User: The target is the SPOR domain of the endolytic peptidoglycan transglycosylase RlpA from Pasteurella multocida.

Target sequence: EKYTTVYKIRILNLDSKKQAEKLISKLGREDIRADITVNQDKFDIYFGPFSDKSQVNDVKAQLRKLNYSKPLIVYT

Starting antibody Fv, numbered sequentially along each chain: VH: EVTLKESGPALVKPTQTLTLTCTFSGFSLDEENTMVGWIRQPPGKALEWLANIQSDDYKAYNPSLKNRLTISKDTSKNQVVLTMTNMDPVDTATYYCARIDFETGAVWGQGTMVTVSS VL: DIQMTQSPSSLSASVGDRVTITCLASEDIYNQLAWYQQKPGKAPKLLIYAASTLASGVPSRFSGSGSGTDYTLTISSLQPEDFATYYCQQDDLVPWTFGGGTKVEIK

Here is the predicted structure of the unmutated complex.
């Protein structure tokens, strides 16, 4: 109970760092940590951590409003 | 082995609602990198995306079909259902469902032909 | 909406020919492009996804290339079973959109 659950949102396997950077920029959430990692010529985006599930849901909704069509993986 | 099969009526009258069921095996829609979508193809014409649904129940629809489409899933039955209201002869097409996995690509069902005529 | 313009709409070729089909997107799709093969009366079959990744079980004579808005499907040596209609599709943004198709016919 003294430990809060933290959440992260992961987007996998983007083919371009520019696509990843564009998505982060279009989201426009400077209050949210976003990291791009490289794995074998592919790019993953990690948003978070979040301790508030309502903020997770809000970020997911904003990404969907940008018509981003790929899965948004929420994990702890 | 991933397989999908579309089922529903072959004939629909104008103004009626079409209900199509996609029954699949070889995967679960609980898997995080998976979605199921519907695509149609009028005879002799190009493919047109209709809708998809993801494991977290996110739904996206082709806006050109306005409010005519509803997609839903029943994960326990390995089924996805598409409904399309107010059918018209121009909606005559083969309707496909597909499992889309962004790491391994898409697998399509065989399709079901739906004819809309009076 | 992202429009996909596919060319040519049809072509005639002989067994052994190198065939090239082009797909132009109305905006950058960041390699989020698939190529499908479709034979009459059959469902589309995935050939290439992510612009250049060969789908499982697809012969190596098929290859995809391109970036930005310009993408190409190449068949290095056309085989009798390759006479079909080919479609490109972007899956960057909804609505997902397809090219108009390219029918590859025997010469």
């Amino acid at each position: 109970e003294k430990y809060t659950t933290v959440y992260k949102i992961r987007i996998l396997n983007l083919d371009s760092k520019k696509q990843a950077e564009k998505l982060i920029s279009k989201l426009g959430r400077e209050d949210i940590r976003a990291d791009i990692t490289v794995n074998q010529d592919k790019f993953d985006i990690y948003f978070g951590p979040f301790s508030d599930k309502s903020q997770v849901n809000d970020v997911k909704a904003q990404l969907r409003k940008l018509n981003y069509s790929k899965p948004l993986i929420v994990y702890t | 082995e991933v397989t999908l099969k579309e089922s529903g009526p072959a004939l629909v009258k104008p103004t009626q609602t079409l209900t199509l069921t996609c029954t699949f095996s070889g995967f679960s829609l609980d898997e995080e990198n998976t979605m199921v979508g519907w695509i149609r193809q009028p005879p002799g014409k190009a493919l047109e995306w209709l809708a998809n649904i993801q494991s977290d129940d996110y739904k996206a629809y082709n806006p050109s079909l306005k409010n005519r489409l509803t997609i839903s899933k029943d994960t326990s039955k390995n089924q996805v259902v598409l409904t399309m209201t107010n059918m018209d002869p121009v909606d005559t097409a083969t309707y496909y469902c597909a499992r889309i996995d962004f790491e391994t690509g898409a697998v399509w069902g065989q399709g079901t032909m739906v004819t809309v005529s009076s | 909406d992202i429009q996909m313009t596919q060319s040519p709409s049809s072509l005639s070729a002989s067994v052994g020919d190198r065939v090239t089909i082009t797909c132009l997107a109305s905006e950058d799709i960041y390699n989020q492009l698939a190529w499908y093969q479709q034979k009459p009366g059959k469902a589309p079959k995935l050939l290439i996804y992510a612009a250049s990744t060969l789908a499982s079980g697809v012969p190596s004579r098929f290859s995809g290339s391109g970036s930005g808005t310009d993408y190409t499907l190449t068949i290095s040596s056309l085989q009798p079973e390759d006479f079909a209609t080919y479609y490109c599709q972007q899956d960057d943004l909804v609505p997902w959109t397809f090219g108009g198709g390219t029918k590859v016919e025997i010469k």

Model: All structures and effects on binding here are computed predictions, untested by experiment.

User: What is your best estimate: does light-chain Q32Y strengthen, weaken or preserve binding?

Model: Preserves it, by this estimate. Neither amide nor aromatic ring at this CDR-L1 position gives a reliable pose, so the starting design stays the baseline.

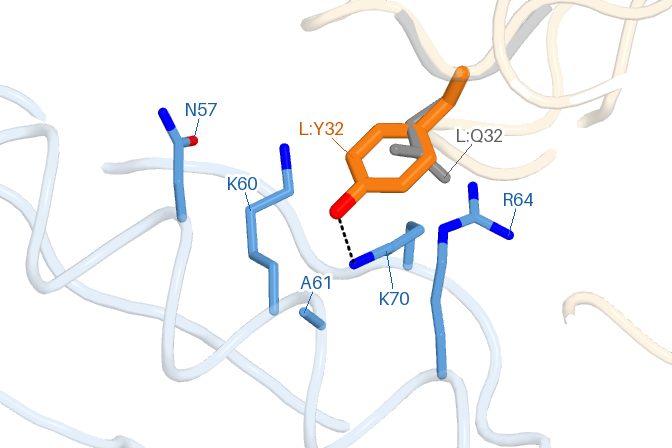
Light-chain Q32Y, old side chain gray and new orange, with target residues including K60, R64 and K70 in blue. Dashes in these pictures mark polar contacts in a single prediction; some don't hold up in repeat predictions, and the text doesn't count them.

User: True or false: light-chain Y30Q would cost some binding.

Model: False; predicted binding is retained. Trading this CDR-L1 ring for an amide leaves the antibody's placement uncertain.

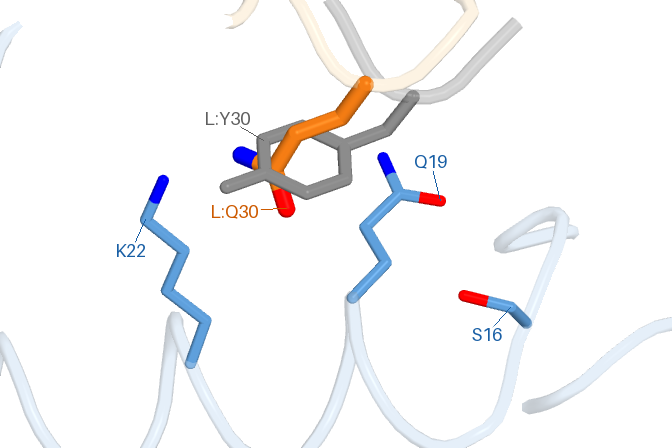
Light-chain Y30Q with target S16, Q19 and K22.

User: Say we engineer in heavy-chain M35T + heavy-chain E103Q + light-chain Y30D. Gain, loss, or no real change?

Model: A predicted loss. The mutant shortens a CDR-H1 side chain, neutralizes a CDR-H3 acid and adds an acid to CDR-L1. With no trustworthy pose and three simultaneous changes, none can be singled out.

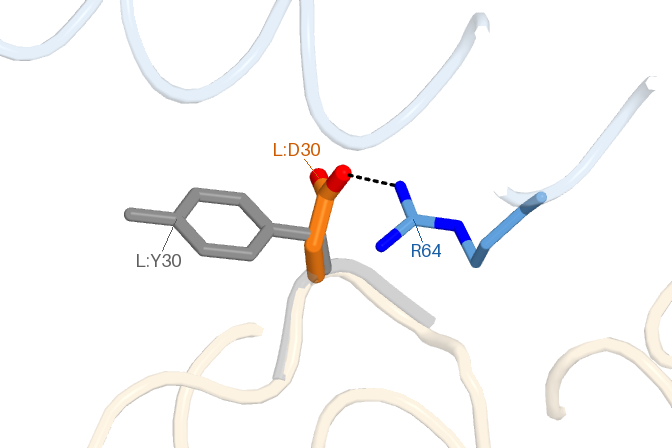
Light-chain Y30D with target R64.

User: Does light-chain Q32N make the binder stickier?

Model: No, less sticky, as modeled. The amide is one carbon shorter, but there are no dependable contacts to explain the loss.

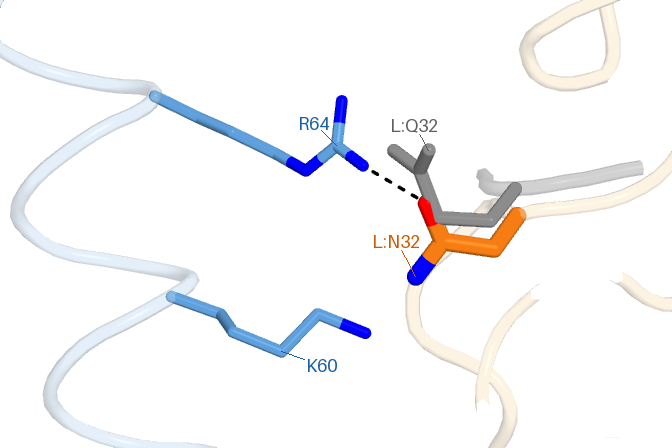
Light-chain Q32N with target K60 and R64.

User: With light-chain N31Q, does it become less sticky?

Model: Yes, it is predicted to. Lengthening this CDR-L1 amide leaves the pose unresolved and the cause unclear. The baseline is still the starting design.

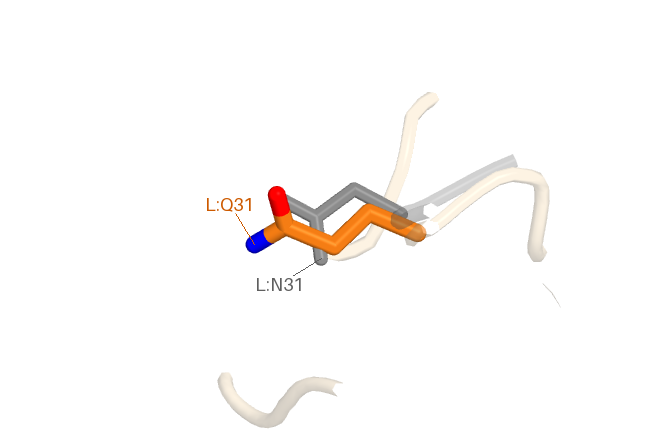
Light-chain N31Q, with no target residue close enough to draw.

User: Would you estimate that light-chain V94Y strengthens, weakens or preserves binding?

Model: Strengthens it greatly, by this estimate. A credible pose emerges, in which the CDR-L3 tyrosine lies against target loop residues N67 and S69 and shares a backbone-to-backbone hydrogen bond with N67. The ring offers more surface than valine, which may seat the two loops together. This mutant becomes the baseline.

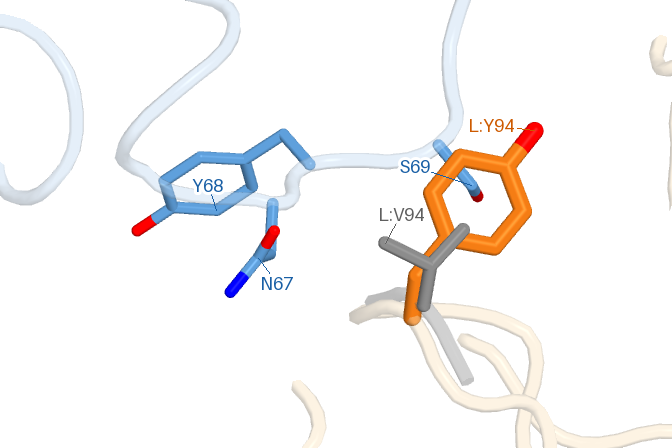
Light-chain V94Y with target N67, Y68 and S69.

User: True or false: heavy-chain Q54L would cost some binding.

Model: True, and the predicted loss is large. In CDR-H2, the glutamine hydrogen-bonds to target R64 and the S69 backbone and rests against P71. Leucine's side chain cannot make those bonds, which may be why this mutant no longer has a clear pose.

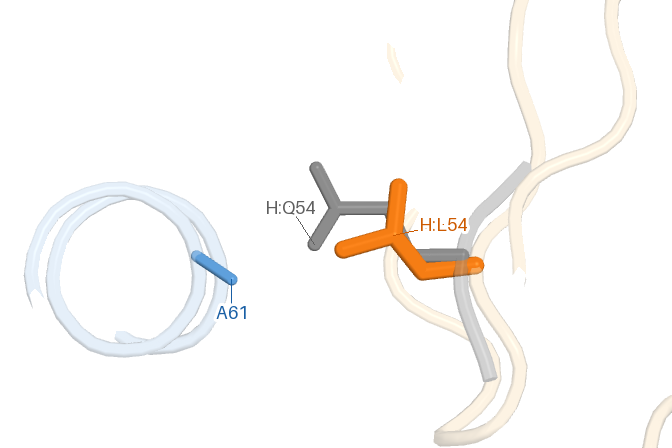
Heavy-chain Q54L with target A61.

User: Suppose we introduce light-chain Y30F. Gain, loss, or no real change?

Model: No real change is predicted. Phenylalanine keeps tyrosine's contacts with target K18 and Q19 and adds K22, so the hydroxyl seems dispensable here. The baseline keeps tyrosine.

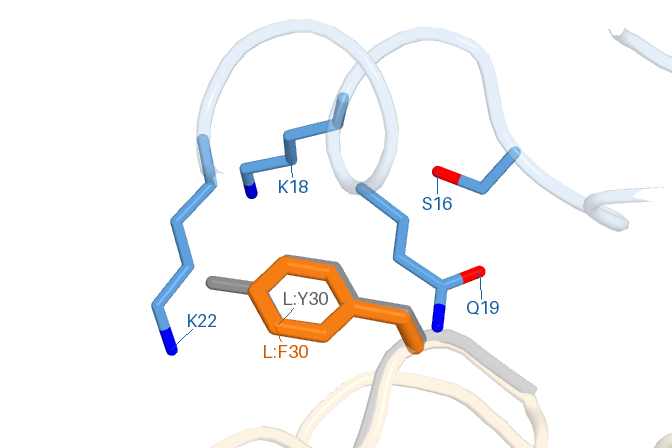
Light-chain Y30F with target S16, K18, Q19 and K22.

User: Does light-chain Y30F + S52D + D92F make the binder stickier?

Model: Yes, far stickier in the prediction, and this becomes the baseline. The ring at light-chain 30 shifts from target K18 and Q19 to lie along helix residues Q19, K22, L23 and K26. Nearby, light-chain D28 gains a salt bridge to target K22.

In CDR-L2, serine 52 has no consistent partner, whereas aspartate hydrogen-bonds to target N13 and pairs with K42, though close to the target's like-charged D15.

In CDR-L3, F92 gives up aspartate's hydrogen bond to target Q19 and nestles against L23, K26 and Y68, still bonding to S69 through its backbone. The two phenylalanines plausibly cover a shared greasy patch, but this mutant alone cannot divide the credit.

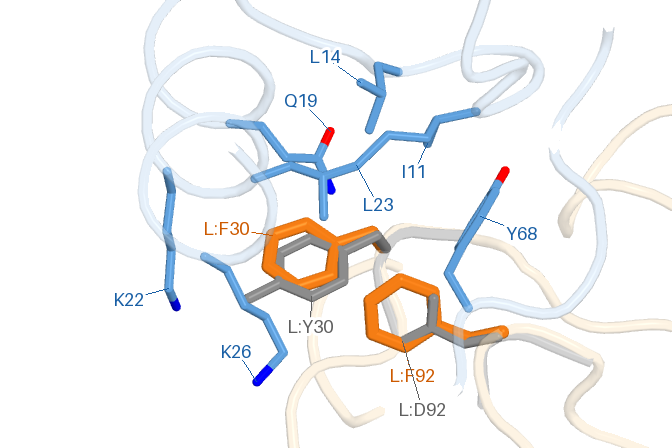
Light-chain Y30F + D92F with target residues including Q19, K22, L23, K26 and Y68.

User: Does light-chain F30Y leave it less sticky?

Model: No, about equally sticky, as modeled. Tyrosine keeps target Q19, K22 and L23 while losing K26, apparently enough coverage of the helix here. Phenylalanine stays.

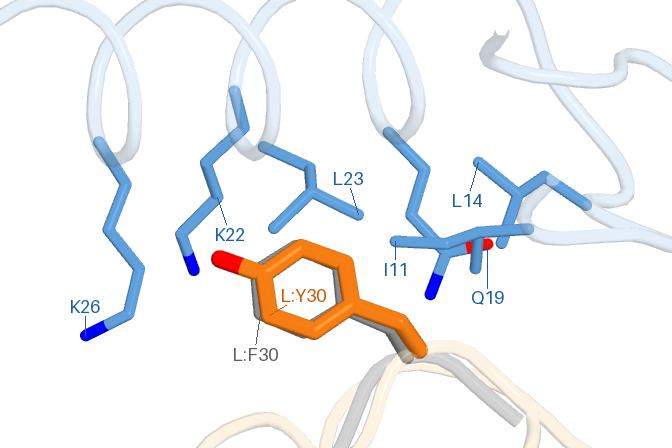
Light-chain F30Y with target residues including Q19, K22, L23 and K26.

User: By your estimate, does heavy-chain F102V strengthen, weaken or preserve binding?

Model: Preserves it, by this estimate. The CDR-H3 ring covers target K70, P71 and L72, and valine reaches only K70 and L72. A smaller hydrophobic group seems sufficient, but the baseline is unchanged.

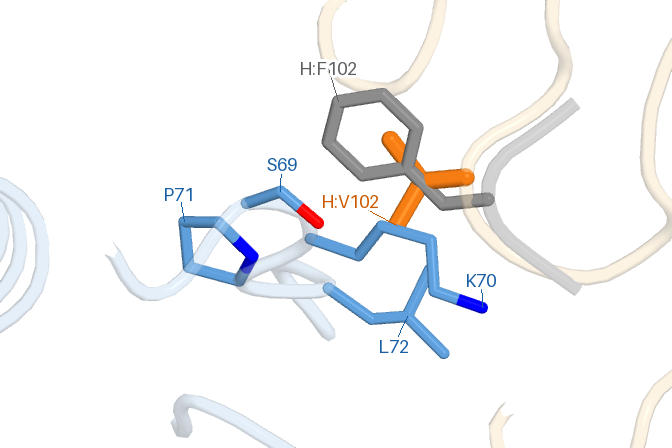
Heavy-chain F102V with target S69, K70, P71 and L72.

User: True or false: light-chain W96N would sacrifice some binding.

Model: False; binding is expected to hold. The CDR-L3 tryptophan hydrogen-bonds to target S69 and leans on S69 and K70, while asparagine only grazes S69. The contacts do not explain why so little is lost. Tryptophan stays.

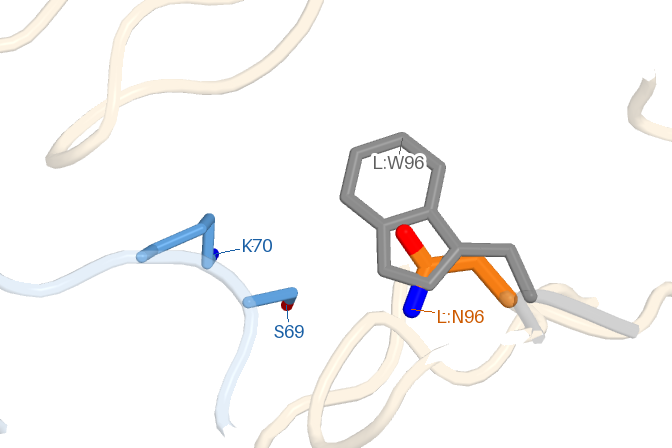
Light-chain W96N with target S69 and K70.

User: Say we put in light-chain A50F. Gain, loss, or no real change?

Model: No real change in computed binding. The CDR-L2 alanine just brushes target L12 and N13; phenylalanine presses against both and bonds to N13 through its backbone. Losses elsewhere, including the salt bridge from heavy-chain E32 to target K53, may offset this. Alanine stays.

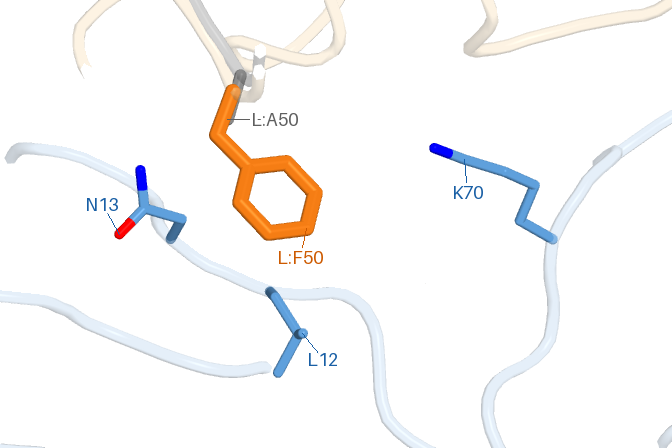
Light-chain A50F with target L12, N13 and K70.

User: Is the binder stickier with heavy-chain F102L?

Model: No, it is predicted to be about as sticky. Leucine meets the same target K70, P71 and L72, again suggesting that aromaticity is optional here. The baseline keeps phenylalanine.

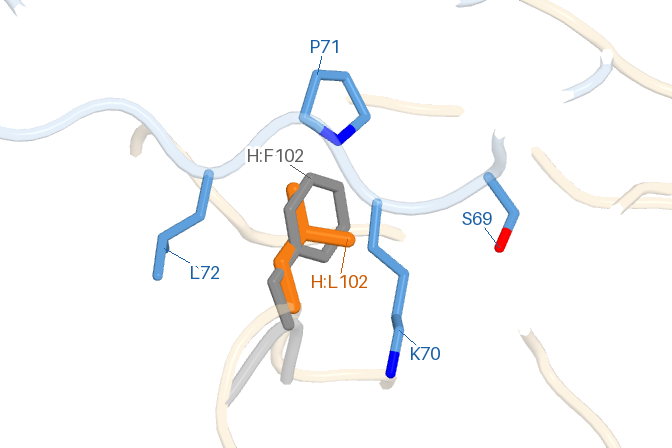
Heavy-chain F102L with target S69, K70, P71 and L72.

User: With heavy-chain Q54M, does it become less sticky?

Model: No, about equally sticky, by prediction. Methionine loses glutamine's hydrogen bonds to target R64 and the S69 backbone and scarcely reaches either residue, so those bonds appear dispensable in this baseline. Methionine may fit better than branched leucine, or the added light-chain contacts may cushion the loss. Glutamine stays.

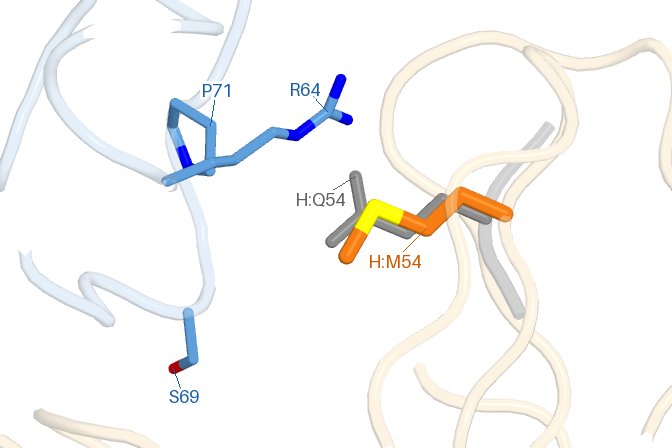
Heavy-chain Q54M with target R64, S69 and P71.

User: What is your estimate for light-chain T53R: stronger, weaker or preserved binding?

Model: Slightly stronger, by this estimate. The CDR-L2 arginine keeps threonine's hydrogen bond to target N13 and also lies against that residue, so its longer chain may add a little useful surface. This mutant becomes the baseline.

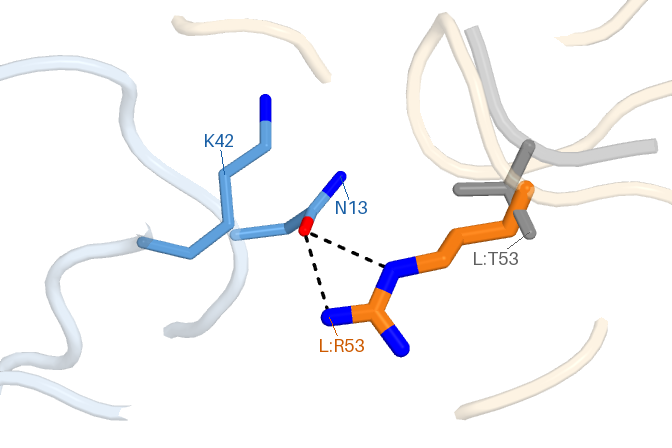
Light-chain T53R with target N13 and K42.

User: True or false: light-chain D52S would cost some binding.

Model: True, predicted binding drops. Serine makes only glancing contact with target N13 and K42, losing the hydrogen bond and the salt bridge. This reversal isolates the aspartate and suggests those bonds outweigh any repulsion from target D15. Aspartate stays.

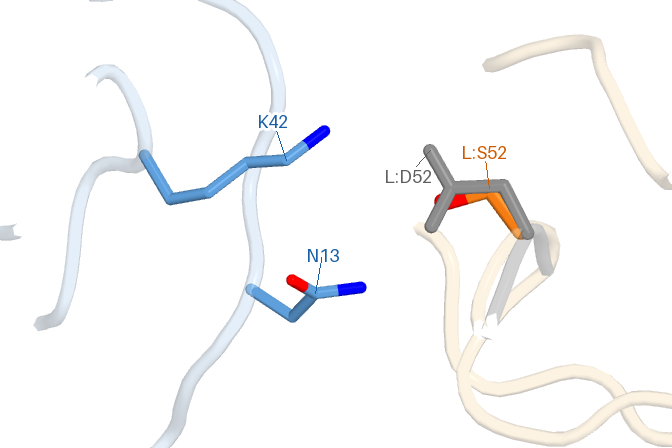
Light-chain D52S with target N13 and K42.

User: Say we engineer light-chain F30Y into this baseline. Gain, loss, or no real change?

Model: A modeled loss. Tyrosine again loses target K26, and now light-chain F92 also loses target L23, while heavy-chain E103 loses its salt bridge to target R10. The hydroxyl may disturb the shared patch, but the same change is neutral before light-chain T53R, so the penalty seems to depend on context. Phenylalanine stays.

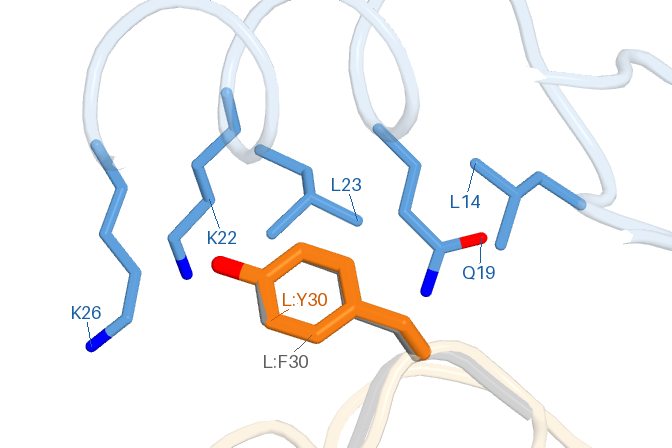
Light-chain F30Y with target L14, Q19, K22, L23 and K26.

User: Which design comes out best, and what does this target want?

Model: The best predicted binder carries light-chain Y30F + S52D + T53R + D92F + V94Y, with a well-defined modeled interface and far better expected binding than the start.

Its sequence: VH: EVTLKESGPALVKPTQTLTLTCTFSGFSLDEENTMVGWIRQPPGKALEWLANIQSDDYKAYNPSLKNRLTISKDTSKNQVVLTMTNMDPVDTATYYCARIDFETGAVWGQGTMVTVSS VL: DIQMTQSPSSLSASVGDRVTITCLASEDIFNQLAWYQQKPGKAPKLLIYAADRLASGVPSRFSGSGSGTDYTLTISSLQPEDFATYYCQQDFLYPWTFGGGTKVEIK

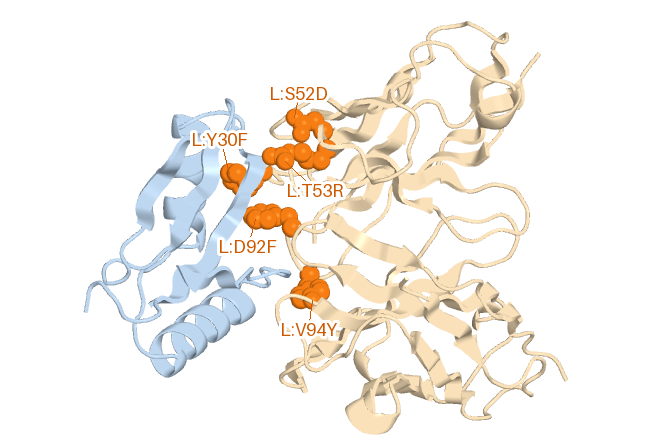
The final complex, target pale blue and binder pale orange, with side chains that differ from the start as orange spheres.

The predictions favor tyrosine at light-chain 94 against target N67 and S69, the single change that first yields a reliable pose. They favor phenylalanines at light-chain 30 and 92 over the target helix around L23 and K26, although 92 is never changed alone. Near target N13, they favor aspartate at light-chain 52, paired with target K42, and slightly prefer arginine at light-chain 53.

The heavy chain supplies Q54 and D56 toward target R64, E103 toward target R10, and a hydrophobic residue at 102 against target K70 and L72, where phenylalanine, leucine and valine serve about equally. Bulk at light-chain 50 or 96 brings no clear advantage.

The predictions argue against leucine at heavy-chain 54, serine at light-chain 52 and, in the final design, tyrosine at light-chain 30. Light-chain N31Q and Q32N are also disfavored, though seen only in the starting design.